Side-chain requirements of a nanobody designed against a RidA family protein

The starting design is a 121-residue nanobody (VHH) that sets all three of its CDR loops against a largely helical, glutamate-rich face of a RidA family protein from Halobacteria.

Target sequence: MRQIETSEVAPSSAPLSQAIVEGDLVFASGQIPREPDGTIITGDIKEQTAQVMENLSSILEESGSSLDNVIKSTVFLTDTEHFDGFNDMYAKYMNEPYPARSAFIVASLARTEIDVEVEVIAKIDE

Starting nanobody: QVQLVESGGGLVQAGGSLRLSCAASGYTYSRLMIGWFRQAPGKEREGVAAMIFSGHLILYADSVKGRFTISRDKGKNTVYLQMDSLKPEDTATYYCAAWDVADDDLDKAQWGQGTQVTVSS

Backbone model:
């Protein structure tokens, strides 16, 4: 089990790792729309999603993986009205075949000013 | 607001290469897209390649994938389009553009003046 950490994603004081590598799998912590300096992006869902996907990309690259190697995505949104904007931006970062995906509407995320969180499981290709 | 100045266009034989530059000045930010569009006479302007200014997102049109490479120098506000294996159908005016990643319709995009690329057969 190997811990992953990159300065391209803001550090957390919570008891979590940015990702854990076990075998050829990467388990990335759920990402929120937070810039590397800690600034929270609270604007349009597309802006928030772009920052989330940038954070995931940084973590996966540090893990020896990439967004192209994601096999499962779990998506948390705060309102059904965000689905279209989320999907539009998410699709820009992902390539076919798309990963398996679950998407949920939650009452709130850990920060009430944000509308999206995404966690992923990815594979490390040789 | 960002201002964009393209350079590097010219005449080249099929199979040749060119490198376009887009110098950006003014306000830039992490979610800003910078990219290249092209327009041949009588045709609609089409996207060629784009990248997020400070991040990982890079997009290419299918027609240029594998032949063109978009990049940015660290510490510079200049975006490059390396065009290899050029074909006559690549002949067009190439425009640099900047837009917010959330602006899918490019309604608020800033555009450069354009630079001509001509590929002779």
């Amino acid at each position: 089990m190997r811990q992953i950490e990159t300065s391209e994603v803001a550090p957390s004081s919570a008891p979590l790792s940015q990702a854990i590598v076990e075998g050829d799998l990467v388990f990335a912590s759920g990402q929120i729309p937070r810039e590397p300096d800690g600034t929270i992006i609270t604007g349009d869902i597309k802006e928030q999603t772009a920052q989330v996907m940038e954070n995931l990309s940084s973590i996966l690259e540090e893990s020896g993986s990439s967004l192209d190697n994601v096999i499962k995505s779990t998506v948390f949104l705060t309102d059904t009205e965000h689905f279209d904007g989320f999907n539009d931006m998410y699709a820009k970062y992902m390539n076919e075949p798309y990963p398996a995906r679950s998407a949920f509407i939650v009452a709130s995320l850990a920060r009430t000013e944000i509308d999206v969180e995404v966690e992923v499981i990815a594979k490390i290709d040789e | 607001q960002v201002q964009l100045v393209e350079s590097g266009g010219g005449l080249v034989q099929a199979g040749g290469s060119l490198r376009l530059s887009c110098a950006a000045s003014g306000y830039t930010y992490s979610r800003l897209m910078i990219g290249w569009f092209r327009q041949a006479p009588g045709k609609e302007r089409e996207g060629v390649a784009a990248m997020i200014f400070s991040g990982h997102l890079i997009l290419y049109a299918d027609s240029v994938k594998g032949r063109f490479t978009i990049s940015r120098d660290k510490g510079k506000n200049t975006v490059y389009l390396q065009m290899d294996s050029l074909k006559p159908e690549d002949t067009a005016t190439y425009y640099c553009a900047a837009w917010d990643v959330a602006d899918d319709d490019l309604d608020k995009a800033q555009w450069g003046q354009g630079t001509q690329v001509t590929v002779s057969s």

Numbering is sequential along each chain and follows no antibody scheme. All structures, and every verdict on how a mutation affects binding, come from computation rather than measurement.

In CDR1, S30 hydrogen-bonds to target E35, while R31 forms a salt bridge with that glutamate and lies against target I41 and E47. In CDR2, I52, H56 and L57 gather around target E54, with L57 also reaching target K92 and Y93. In CDR3, V101 rests on target A50 and M89, D100 sits near the similarly charged target E47, and D104 pairs with target K46 close to target D88. Each round mutates the reference, the best design so far.

Round 1 introduces S30T/I52L/H56D, and predicted affinity is lower. The nanobody shifts, T30 loses the hydrogen bond to target E35, and L52 meets target Y93 instead of E54. D56 exchanges the histidine's contacts with target E54, S57 and S58 for a hydrogen bond to N95, at the probable cost of approaching the target's negative D68.

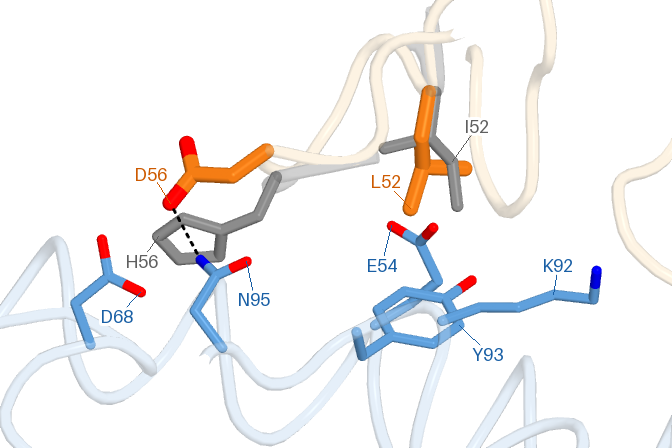
H56D and I52L near target E54, D68, Y93 and N95, with the old binder laid onto the new pose (old side chains gray, new ones orange, target residues blue). Only one of the repeated predictions is pictured each time, with dashes for its possible hydrogen bonds; only those that persist from model to model count as bonds in the text.

With G55F/D104K in round 2, the modelled interface deteriorates sharply. No reliable pose emerges, so any explanation rests on the reference. Lysine at 104 would turn the attraction to target K46 into repulsion, and phenylalanine may fit poorly where glycine only grazes target E54.

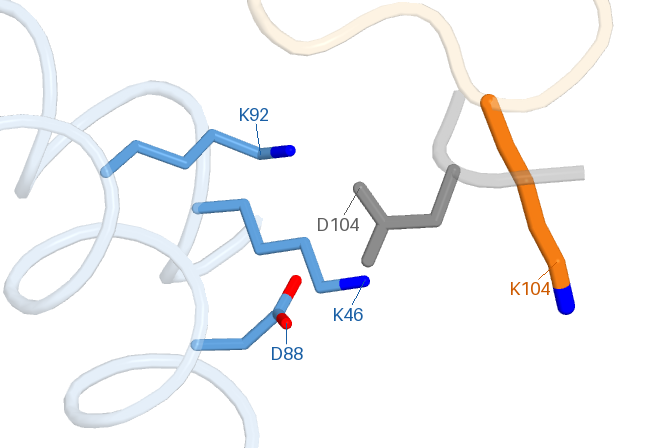
D104K with target K46, D88 and K92.

Round 3 combines L59R/A102I/D104L, and predicted affinity is much lower. R59 hydrogen-bonds to the backbone of target A91, I102 adds contact with target M89, and L104 lies against target K46 and K92. These gains apparently fail to offset the lost salt bridge to K46 and a changed pose that separates binder S30 from target E35.

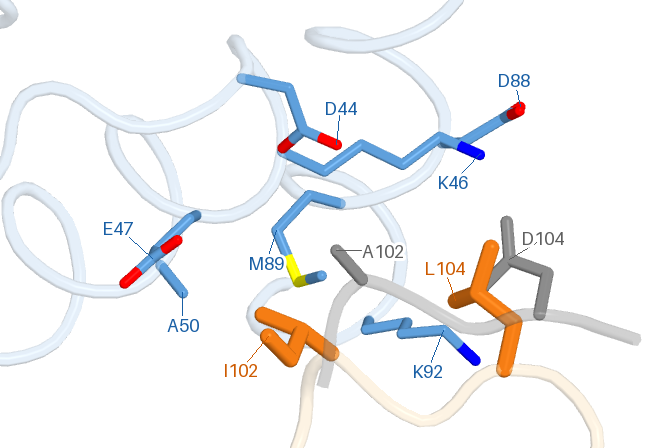
A102I and D104L among target K46, E47, M89 and K92.

W99G/V101I, in round 4, makes the modelled interface deteriorate severely. The contacts do not explain this: I101 touches target A50 and M89 as valine does, and neither residue at 99 engages the target steadily. The tryptophan may support the shape of CDR3, which a flexible glycine would struggle to do.

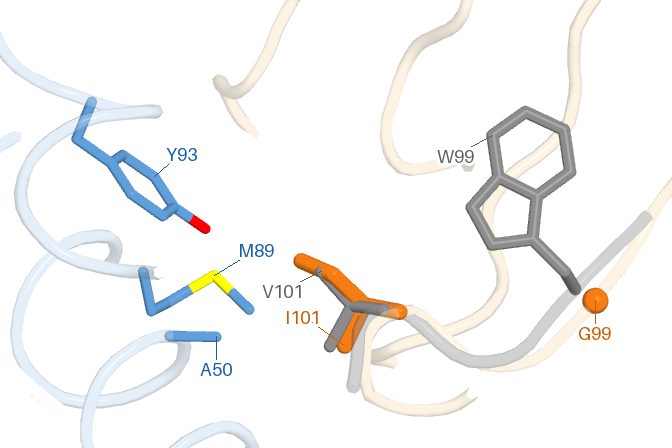
V101I and W99G with target A50, M89 and Y93.

Round 5 brings S54K/D100S/V101I, and the modelled interface improves. Serine at 100 replaces a negative charge beside target E47 with a hydrogen bond to it, a plausible source of the gain. I101 lies against target E47 and M89, while K54 finds no lasting partner. No mutation is isolated, but the presence of V101I here points to W99G as the likelier culprit in round 4. This design becomes the reference.

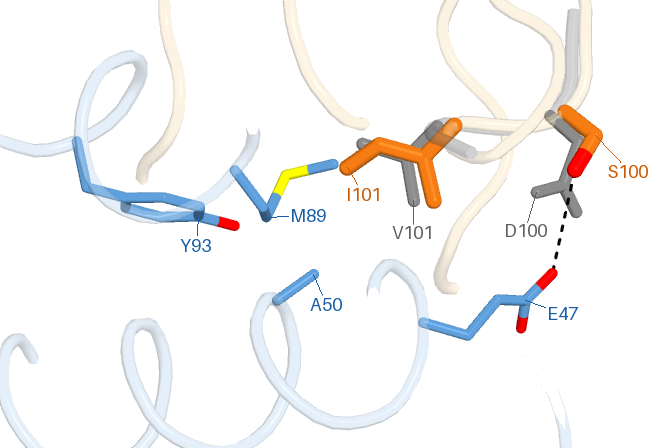
V101I and D100S beside target E47, A50, M89 and Y93.

In round 6, S30Q/K54S gives higher predicted affinity. Q30 gives up the serine's bond to target E35, but its longer amide side chain hydrogen-bonds to target Q51 and the backbone of E8 while resting on P36 and E54. The restored binder S54 hydrogen-bonds to target E54, although the backbones of binder H56 and L57 cease to.

Both mutations are carried forward. In this new reference, binder R31 forms salt bridges with target E35 and E47, lies along I41, A50 and Q51, and hydrogen-bonds to Q51. Binder I101 covers target M89, K92 and Y93.

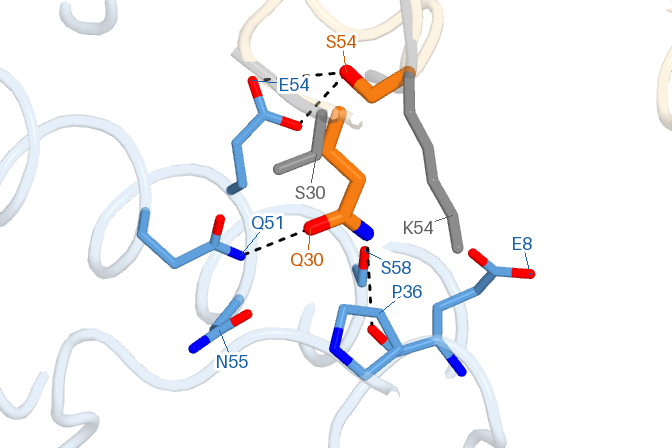
S30Q and K54S near target E8, P36, Q51 and E54, with the old binder laid onto the new pose.

Round 7 tests Y27D/I52R, and predicted affinity is far lower. D27 loses a marginal contact with target E35, while R52 hydrogen-bonds to target Q51 and presses against E54. The nanobody moves, and Q30 releases target E8, P36 and Q51, suggesting that the arginine gains its partner at the glutamine's expense.

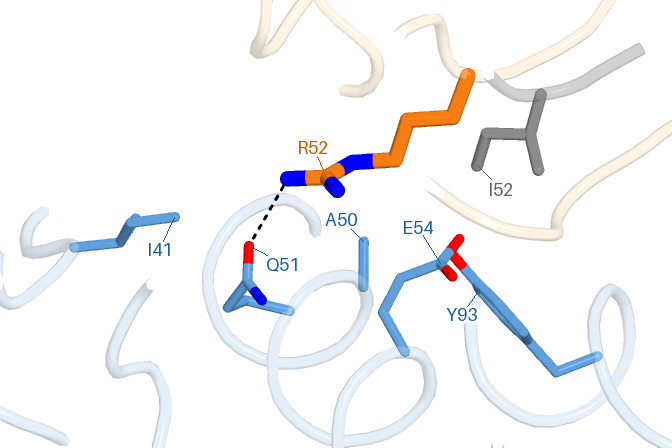
I52R with target A50, Q51, E54 and Y93.

Under Y29S/Q30S/I52T in round 8, the modelled interface deteriorates. Positions 29 and 52 have little contact with the target before or after. The clearest change is at 30, where serine only brushes target Q51 and E54 and seems too short to reproduce the glutamine's hydrogen bonds.

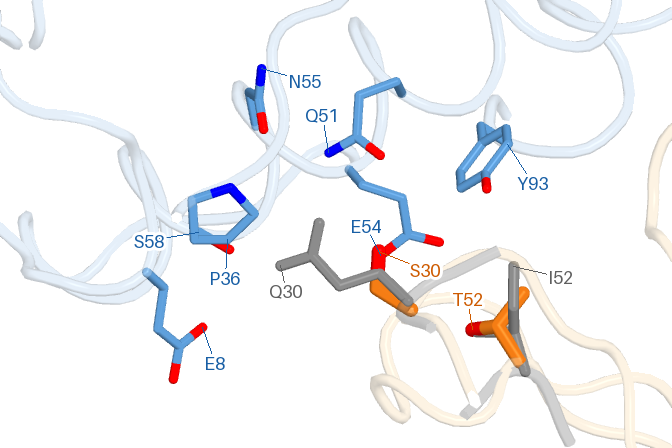
Q30S and I52T with target E8, P36, Q51, E54 and Y93.

Round 9 applies Q30S/I52T/S100D, and predicted affinity is lower. The hydrogen bonds of Q30 again disappear, T52 remains peripheral, and D100 returns a negative charge to the vicinity of target E47. A new contact between binder L57 and target K92 evidently does not compensate.

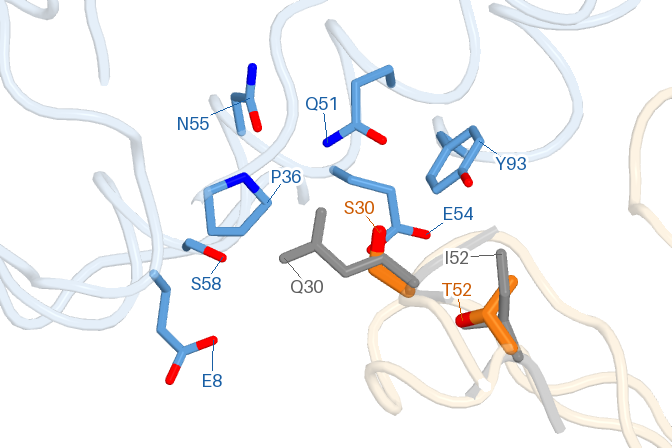
Q30S and I52T beside target E8, P36, Q51, E54 and Y93.

R31K/I101M follows in round 10, and the modelled interface deteriorates greatly. K31 touches target E47 and hydrogen-bonds to Q51 but keeps neither salt bridge, which suggests that the site needs arginine's broad guanidinium group as well as its charge. M101 contacts target A50 and M89 but leaves K92 and Y93, and in the altered pose binder Q30 loses its hydrogen bonds.

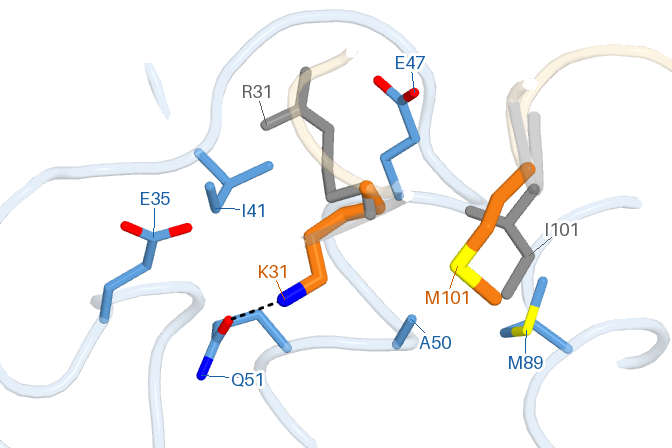
R31K and I101M near target E35, E47, Q51 and M89, with the old binder laid onto the new pose.

In round 11, Y29K/S100Y/I101V yields lower predicted affinity. K29 gains a salt bridge to target E35, but Y100 loses the hydrogen bond to target E47, and the smaller V101 retains only target M89. The added charge pair appears to be worth less than what CDR3 surrenders.

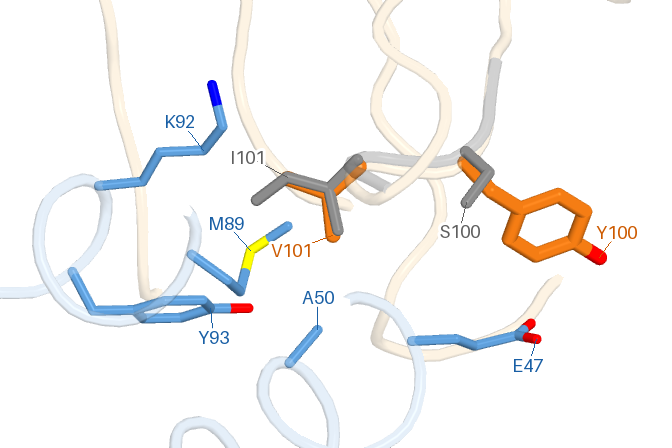
I101V and S100Y with target E47, M89, K92 and Y93.

Round 12 introduces R31E/L57F, and predicted affinity is far lower. The variant cannot be placed with confidence. Glutamate at 31 would face target E35 and E47, making repulsion a likely cause, although the effect of a bulkier residue at 57 against target Y93 cannot be separated.

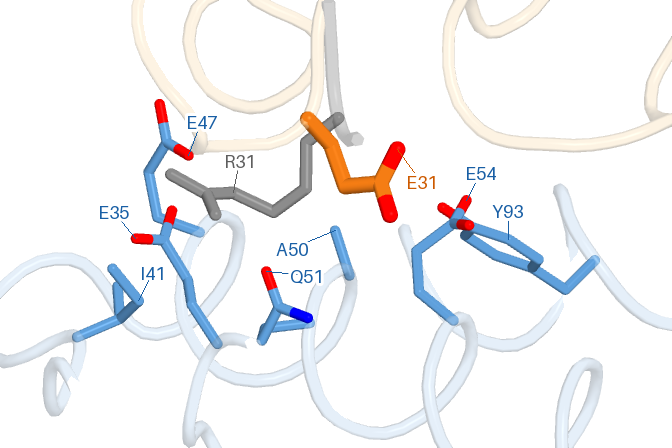
R31E near target E35, I41, E47 and Q51, with the variant laid onto the earlier design's pose.

With R31T/S100T/I101L in round 13, the modelled interface deteriorates sharply. Of the arginine's partners, the short, neutral T31 keeps only target A50. T100 scarcely reaches target E47, which thus loses both a salt bridge and a hydrogen bond, probably at considerable cost. L101 holds target M89 and Y93 but not K92, and binder Q30 and L57 also lose contacts.

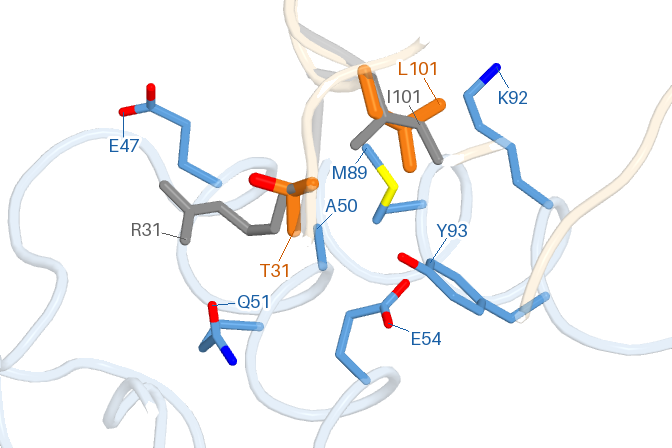
R31T and I101L among target E47, A50, M89, K92 and Y93.

S100G/I101Q, in round 14, leaves predicted affinity much lower. No dependable binding geometry is found. Glycine removes the hydroxyl suited to target E47 and may loosen the loop, while glutamine would put a polar amide on the hydrophobic patch around target M89 and Y93.

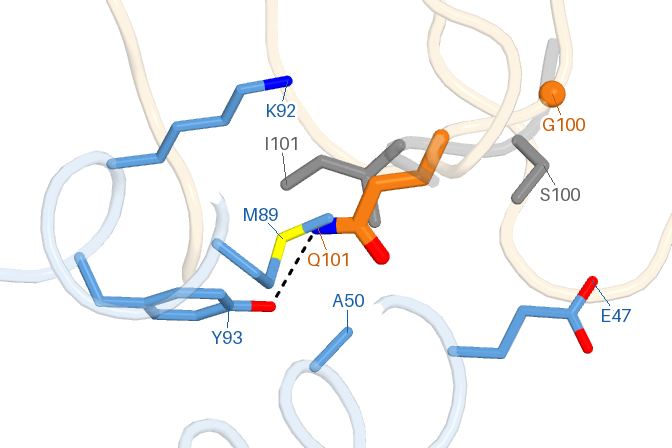
I101Q and S100G with target E47, M89, K92 and Y93.

Round 15 combines R31S/I52N/H56G, and the modelled interface deteriorates severely. The nanobody's position becomes uncertain. Serine cannot replace the arginine's salt bridges, and glycine removes the ring that rests on target E54, S57 and S58, so two loops probably lose their footing together. The reference's I52 has little contact to lose.

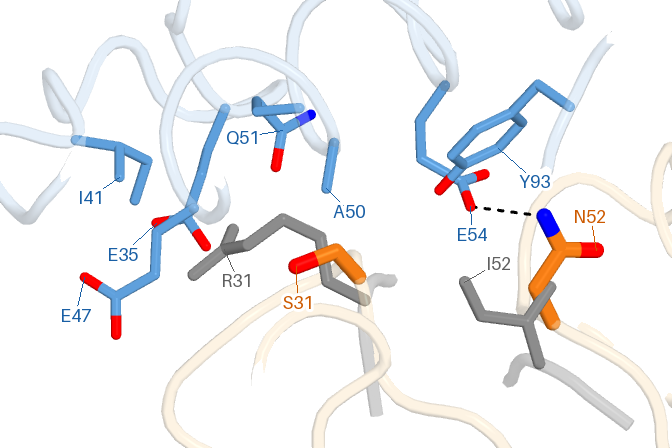
R31S and I52N with target E35, E47, Q51, E54 and Y93.

For R31K/I52F/L57P in round 16, predicted affinity is far lower. Without a trustworthy pose, the causes remain conjectural. Lysine may again miss the salt bridges, phenylalanine may crowd target E54 and Y93, and proline may distort CDR2 while removing the leucine that meets Y93.

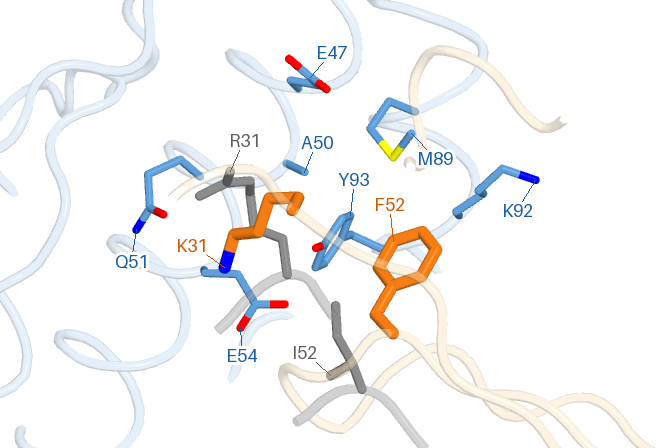
R31K and I52F beside target E47, Q51, E54 and Y93.

Round 17 tests Q30S/L57A, and the modelled interface deteriorates. S30 touches target E54 but makes none of the glutamine's hydrogen bonds, and A57 meets target K92 instead of Y93. Binder I52 and H56 now contact Y93, perhaps filling the space left by leucine, and H56 lets go of target E54 and S57.

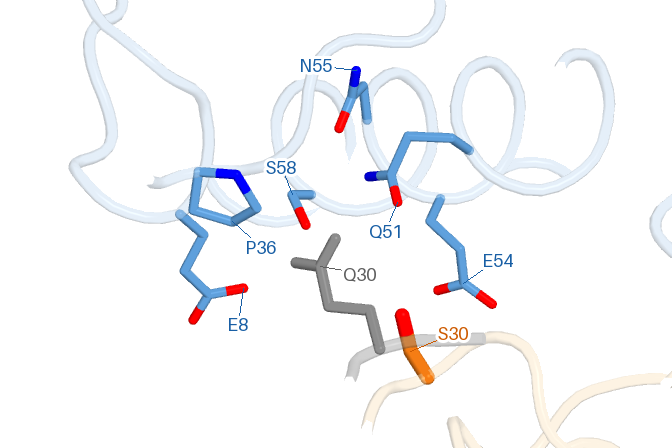
Q30S with target E8, P36, Q51 and E54.

In round 18, S54R/H56R results in lower predicted affinity. R56 forms a salt bridge with target E8 and hydrogen-bonds to target S58 and, through its backbone, E54. However, R54 loses the serine's bond to target E54, and binder Q30 parts from target E8, P36 and Q51. As in round 7, an added arginine seems to compete with the glutamine.

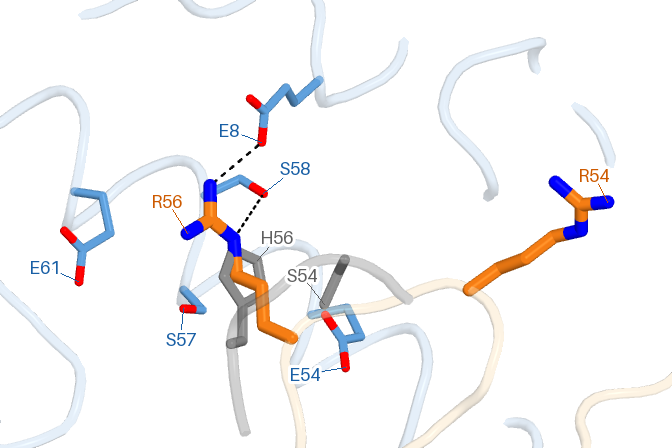
H56R and S54R with target E8, E54, S57, S58 and E61.

The best design overall is the reference established in round 6. It differs from the start by S30Q/D100S/V101I, its interface is modelled with confidence, and its predicted affinity is far higher.

Final nanobody: QVQLVESGGGLVQAGGSLRLSCAASGYTYQRLMIGWFRQAPGKEREGVAAMIFSGHLILYADSVKGRFTISRDKGKNTVYLQMDSLKPEDTATYYCAAWSIADDDLDKAQWGQGTQVTVSS

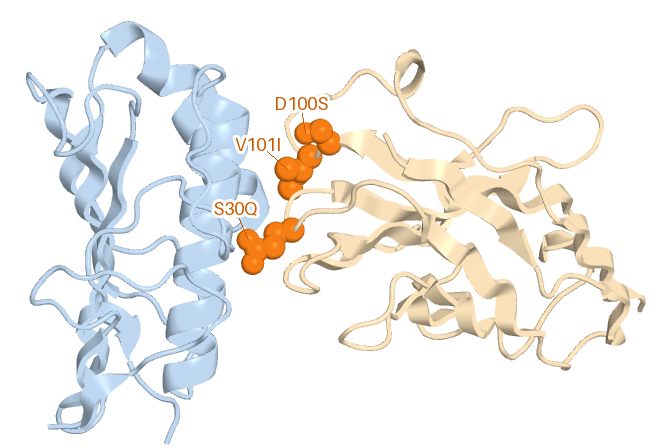
The whole final complex, with the target pale blue, the binder pale orange and the side chains that differ from the start as orange spheres.

The predictions favor a binder that meets this target's glutamates with well-placed hydrogen-bond donors and covers the neighboring hydrophobic patch. Because mutations always come in groups, each positional preference is an inference. In CDR1, they favor arginine at 31, bridging target E35 and E47, and glutamine at 30, reaching target E8 and Q51. Every variant lacking R31, even with lysine in its place, has far lower predicted affinity. In CDR3, they favor a small, neutral serine at 100 beside target E47 and isoleucine at 101 against target M89, K92 and Y93. CDR2 supports these with polar S54 and H56 on target E54 and nonpolar L57 on target Y93.

The predictions disfavor acidic residues at binder positions 31, 56 and 100, and they argue for caution in replacing W99 or D104. Nor do they favor simply adding positive charge against this acidic surface: variants with arginine at 52 or 56 gain contacts but lose the hydrogen bonds of Q30, and have lower predicted affinity.